Designing a nanobody against the ribosomal silencing factor RsfS

The site on RsfS, here from Eubacteriales, poses a problem of mixed chemistry. Aromatic and aliphatic side chains from its helices, strands and loops offer surface to bury, but acidic and basic groups lie among them, and these are costly to cover without a polar partner. All structures and outcomes described here come from computational prediction and assessment of the interface, not from experiment.

The target sequence: MSENKYLRTIVKALDDKKGNDIRVIRISEISSMCDYLVIADGSNRNQVQAMCNNVEHAMREAGAEMKNREGYANGGWILLDYYDIIIHVFSEKERSFYDLDNIWRDGELLRLGEY

The starting nanobody: EVQLVESGGGLVQAGDSLRLSCTASGRTFGIIAMAWFRQAPGKEREFVSVIIWGSGRTDYADSVRGRFSISADSAKNTVYLQMNSLKPEDTAVYYCAVNSNPRKLGLPPEGNYDHWGQGTQVTVSS

Co-folded model of the target and the binder:
Amino acid sequence: MSENKYLRTIVKALDDKKGNDIRVIRISEISSMCDYLVIADGSNRNQVQAMCNNVEHAMREAGAEMKNREGYANGGWILLDYYDIIIHVFSEKERSFYDLDNIWRDGELLRLGEY
Amino acid sequence: EVQLVESGGGLVQAGDSLRLSCTASGRTFGIIAMAWFRQAPGKEREFVSVIIWGSGRTDYADSVRGRFSISADSAKNTVYLQMNSLKPEDTAVYYCAVNSNPRKLGLPPEGNYDHWGQGTQVTVSS
């Protein structure tokens, strides 16, 4: 397996809380800031918080240490920083507003099974 | 690394218009937002306007809404600030800023701007 071992853990944790349109983008060839972005949305801010809580729980069980978390109290856009992997979880409205998927379209969108 | 160069500042009379431009060069992918800020002598820097790079959505400080317009030419990596109906209180150094850091939240207008231009002086005489 040539991709980061935690990607599957993150995606499963987001999906278990019914996260929408979960995307994994490898950006290591176009950015030095991190290797991967994981982008998803929830239908409302409470679901976004629940998705992030589940990621944090699953990652802790897998032995991963979180570097930083931002935006949790608001819940409209939460960032979870796991060093090489940066996770962005939005409410549906805010995902459309910021459109990070389009901003990072030159990265490599990974399909299920590629990680 | 991204570099920002502002231009278009100058001395004008109240009621005049002026157009500022800011060109991003270097590593220009991953830009989330580009914004204008301004700082008058003895005052804190304040938000003026922002454009969200992916969606094209814009926002403005209340003090300039209806008079200023932000736009972008993504082919040139350039953002513009059209300033109409200028007032003496618009006198300031105007700064272009970019949010390009995927490790930080960058919600406008308070966004986390990781690169700034040198500024361009706008002076509006009465």

Residues are numbered sequentially along each chain, not by an antibody scheme. In the starting model, the binder's CDR1 touches target I30 and I103, CDR2 covers F97 and Y98, and CDR3 stretches from M33 across the strands to Y98. Every replacement is in the binder, and each round is compared with the baseline, the best design so far.

Round 1. With R57->E in CDR2, the design ranks higher and becomes the baseline. Both side chains lie against target F97, and the only other change is that binder R27 loses its hydrogen bond to the backbone of target I30. The contacts do not explain the gain, though the charge reversal may suit an acidic target.

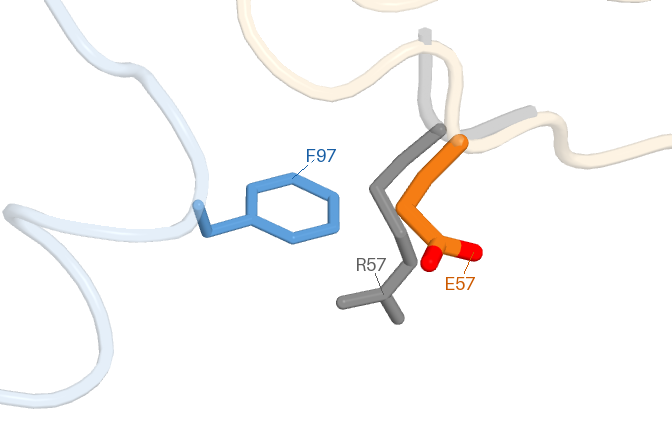
R57->E beside target F97, with the old side chain in gray, the new one in orange and target residues in blue. Throughout, dashed lines are the polar contacts of just the one model drawn; only those that persist from model to model count as bonds in the text.

Round 2. S55->Y in CDR2 and R103->K in CDR3 make the design rank far lower, with no reliable binding mode predicted. In the baseline, S55 hydrogen-bonds to the backbone of target F97. R103 forms a salt bridge with target D81, hydrogen-bonds to the backbones of M33 and Y83, and rests against I86, despite the like charge of K67 nearby. Lysine keeps the charge but probably cannot reproduce that network, although the bulky tyrosine could also be responsible.

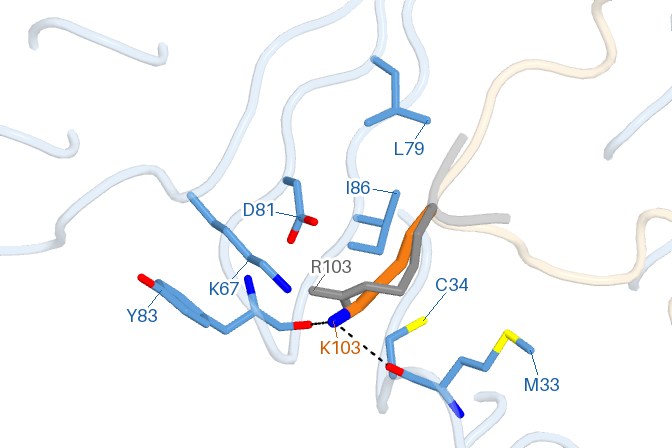
R103->K among target M33, K67, D81, Y83 and I86.

Round 3. After K104->S and G106->R in CDR3, the design is expected to be a weaker binder. Serine gives up the lysine's salt bridge with target E70, and the new arginine only grazes that acid. Binder P108 also leaves target Y98, and R103 loses its packing against M33. The missing ion pair is one plausible cause, but the two replacements cannot be separated.

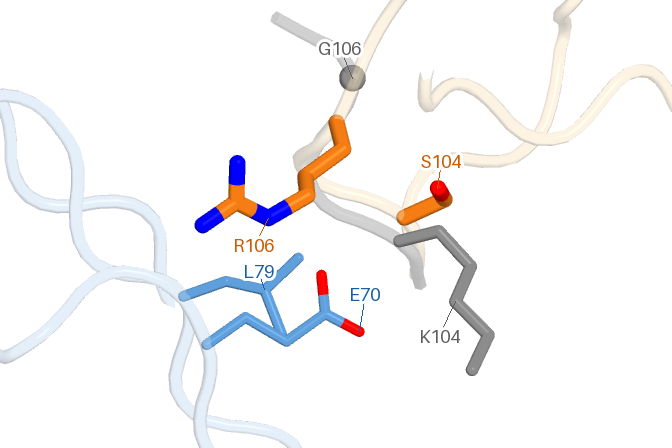
K104->S and G106->R near target E70 and L79.

Round 4. The pair G54->S in CDR2 and K104->G in CDR3 makes the modelled interface deteriorate. S54 gains a hydrogen bond to the backbone of target Y98, but binder S55 loses its own to F97, so one bond is traded for another. Glycine at 104 again removes the salt bridge with target E70 and may loosen the loop.

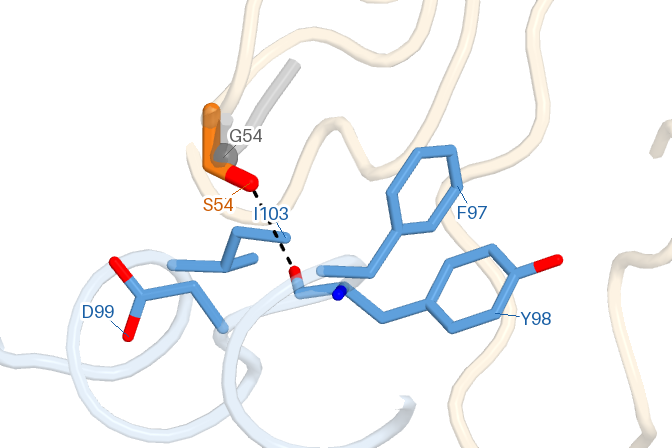
G54->S beside target F97, Y98, D99 and I103.

Round 5. S55->Q with L105->I leaves the ranking about the same, and the baseline stands. Glutamine still touches target F97, with its hydrogen bond going to the backbone of S96 instead. Isoleucine, like leucine, lies against target E70, W77 and L79 and keeps the main-chain hydrogen bond to E70. Both look like equivalent exchanges.

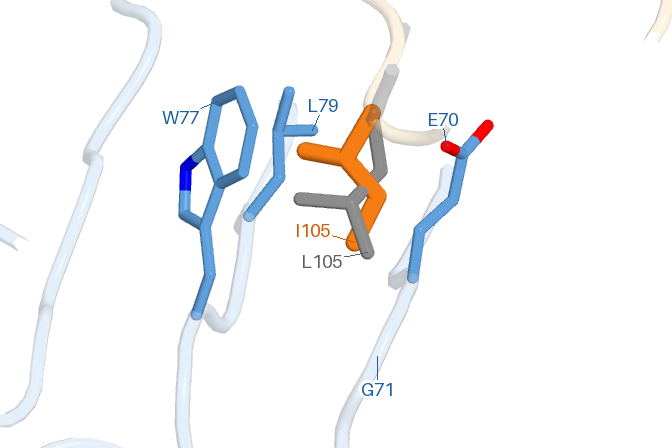
L105->I against target E70, W77 and L79.

Round 6. R103->Y, made alone, ranks far lower, and the prediction no longer settles on a trustworthy complex. Tyrosine cannot form the salt bridge with target D81, and its single hydroxyl is a poor substitute for a guanidinium group that reaches two backbone positions. Here the loss can be assigned to position 103, which makes the lysine of round 2 more suspect.

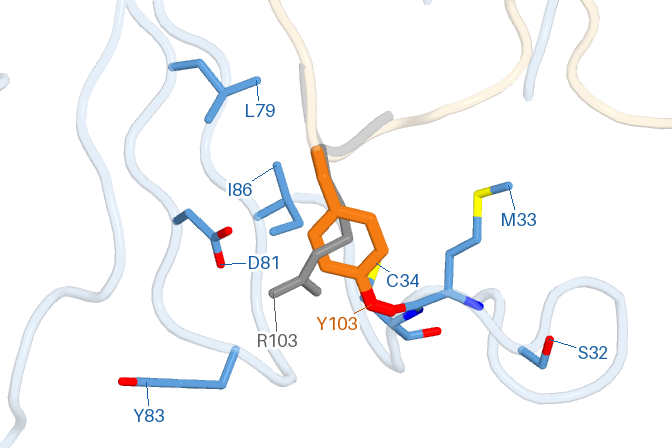
R103->Y among target M33, D81, Y83 and I86.

Round 7. With E57->R and G106->D, the design again ranks far lower and has no dependable placement on the target. The baseline has E57 against target F97 and G106 just brushing W77 and Y98. Since the starting design docks with R57, suspicion falls on the aspartate, whose charge may be unwelcome between those rings and target E70.

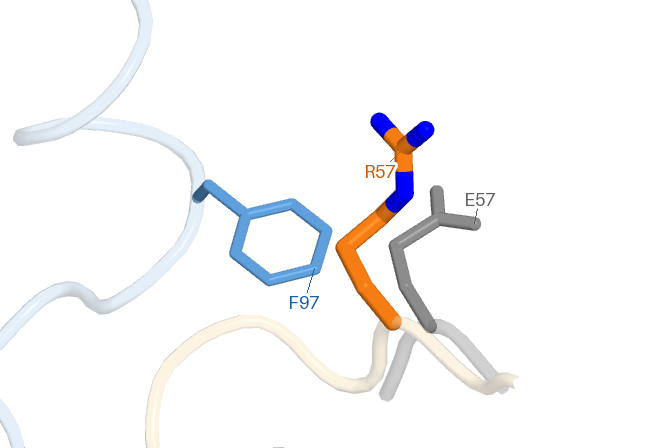
E57->R beside target F97.

Round 8. L105->V and G106->Q leave predicted binding essentially unchanged, so neither is kept. Valine preserves the leucine's contacts. Glutamine settles against target W77 and Y98, and its main chain hydrogen-bonds to Y98, but binder P108 loses that tyrosine and R103 packs less against M33. Gains and losses seem to cancel, and position 106 evidently has room for a neutral side chain.

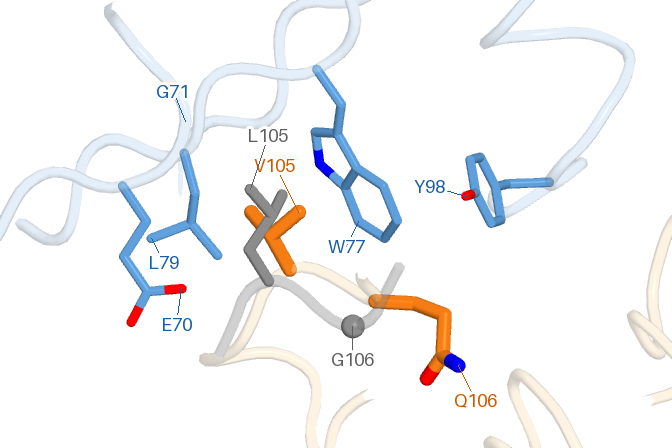
L105->V and G106->Q near target E70, W77, L79 and Y98.

Round 9. On making N101->D and L107->P in CDR3, the modelled interface improves, and both go forward. D101 touches target M33 as the asparagine did. Proline gives up the leucine's contact with target W77 and only skims Y98, while binder I32 gains target L100. The salt bridge from binder K104 to E70 disappears, so it is not indispensable. The contacts hardly account for the gain; proline may help by stiffening the loop.

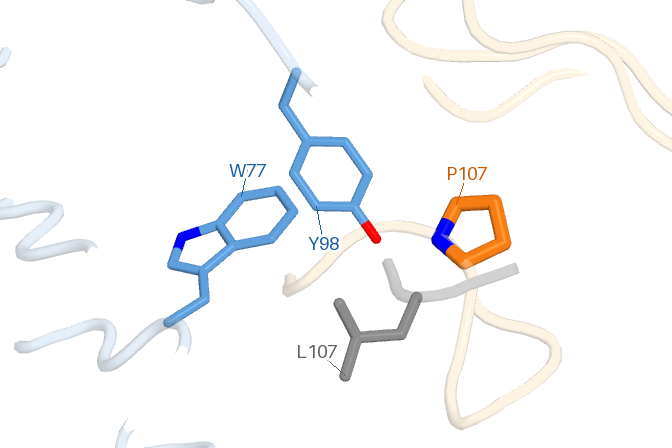
L107->P near target W77 and Y98.

Round 10. Combining F29->I in CDR1 with K104->R gives a design predicted to bind more tightly, and it becomes the baseline. Isoleucine keeps the phenylalanine's hydrophobic contacts with target I30 and W104. Binder R104 lies along target E70 and restores the salt bridge. That is the visible gain, though a better fit at position 29 could contribute.

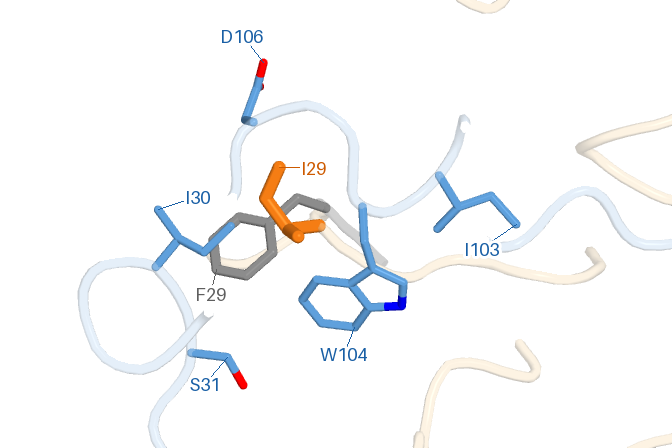
F29->I beside target I30 and W104.

Round 11. I52->L in CDR2 together with R104->A ranks far lower. Leucine still meets target F97 and Y98, but alanine is too short to engage E70, and binder R103 shifts its packing from Y83 to D81. This is the third small residue at 104 to accompany a loss, always with a second replacement. The altered branching at 52 may also matter.

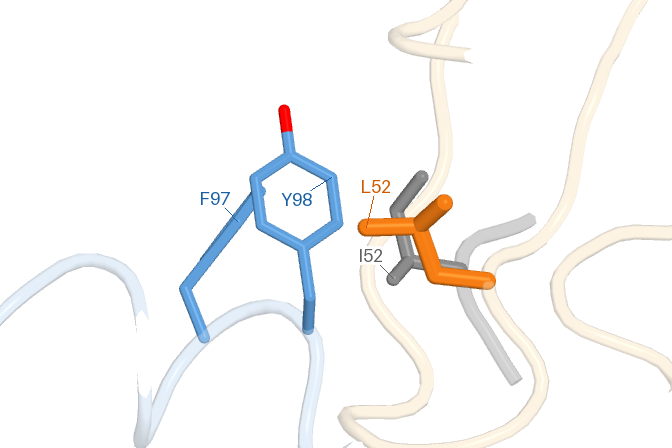
I52->L against target F97 and Y98.

Round 12. With S100->N and P108->D in CDR3, the design is expected to be a stronger binder, and both are retained. Neither new side chain holds a consistent contact, whereas S100 grazed target M33 and P108 rested on Y98. The main chain of binder P107 now hydrogen-bonds to Y98, while R104 draws away from E70. The benefit is probably indirect, through loop conformation.

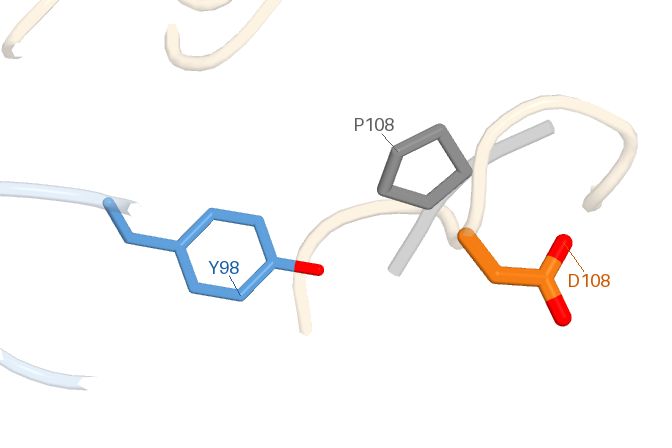
P108->D near target Y98.

Round 13. I29->S and E57->R yield a design predicted to bind more weakly. Serine scarcely reaches target W104, which isoleucine covered, while arginine touches F97 as glutamate did. New contacts from binder I32 to W77 and L105 to L79 do not make up the difference. Both replacements may cost something, since one removes hydrophobic surface and the other reverses round 1.

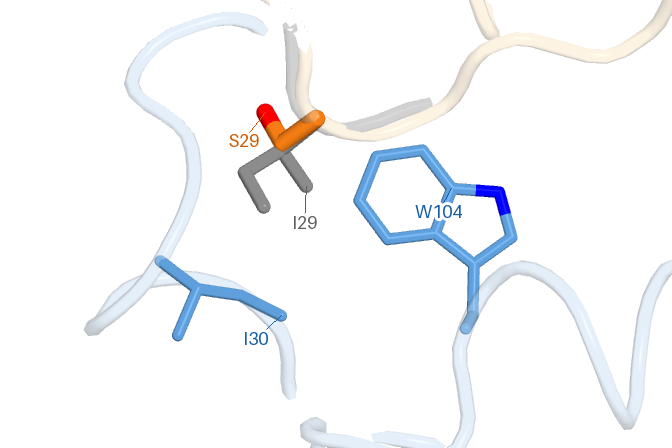
I29->S near target I30 and W104.

Round 14. G54->A with P107->L ranks far lower. Alanine touches target D99 and I103, but the glycine's main-chain hydrogen bond to N102 is gone, and binder I32 loses I103. Leucine covers target W77 and Y98 at the price of the proline's main-chain bond to Y98. Added nonpolar contact apparently fails to repay the lost hydrogen bonds or loop rigidity.

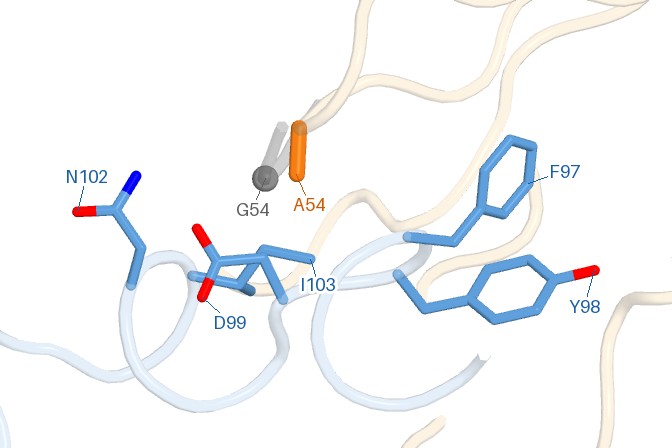
G54->A beside target Y98, D99, N102 and I103.

Round 15. With G54->R and R104->M, the modelled interface improves, and both are kept. R54 lies along target Y98 and I103, forms a salt bridge with D99 and hydrogen-bonds to N102. M104 only brushes target E70, W77, L79 and H88, but the arginine it replaces was already making little contact. Binder I32 moves from I103 to W77 and Y98, and S55 and L105 lose their hydrogen bonds to F97 and E70. R54 is the likelier source of the gain, although it is not tested alone.

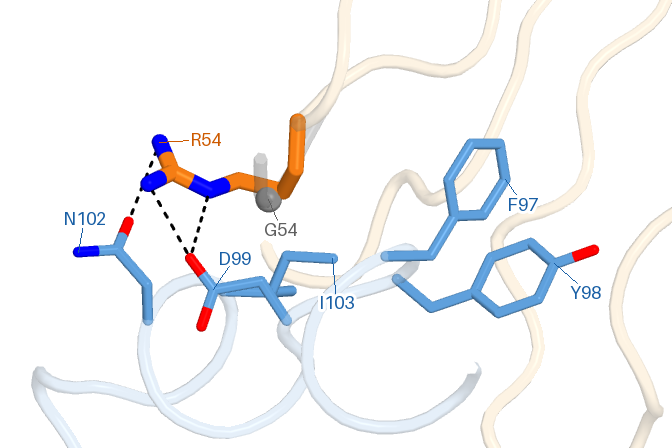
G54->R among target Y98, D99, N102 and I103.

The design from round 15 is the best overall. It ranks far higher than the start and has a confidently predicted interface, carrying F29->I, G54->R, R57->E, S100->N, N101->D, K104->M, L107->P and P108->D.

The final sequence: EVQLVESGGGLVQAGDSLRLSCTASGRTIGIIAMAWFRQAPGKEREFVSVIIWRSGETDYADSVRGRFSISADSAKNTVYLQMNSLKPEDTAVYYCAVNNDPRMLGPDPEGNYDHWGQGTQVTVSS

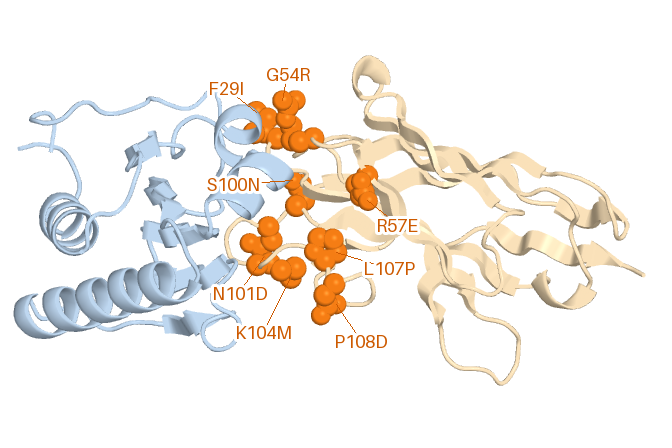
The final complex, with the target in pale blue, the binder in pale orange and side chains that differ from the start as orange spheres.

For this target, the predictions favor hydrophobic coverage anchored by two arginines. Binder R103 pairs with target D81 and the neighboring backbone, and has the clearest evidence behind it, while R54 engages D99 and N102. Around them, binder I29 covers target I30 and W104, I32 meets W77, Y98 and L100, I52 sits on F97 and Y98, and P102 lies against M33 and W104 with a main-chain bond to H88. Position 105 accepts leucine, isoleucine or valine over W77 and L79. Glutamate is preferred to arginine at 57, and the better designs have proline at 107 and a long side chain, not necessarily charged, at 104. The predictions argue against replacing R103 and, less firmly because these changes come in pairs, against small residues at 104, serine at 29 and aspartate at 106.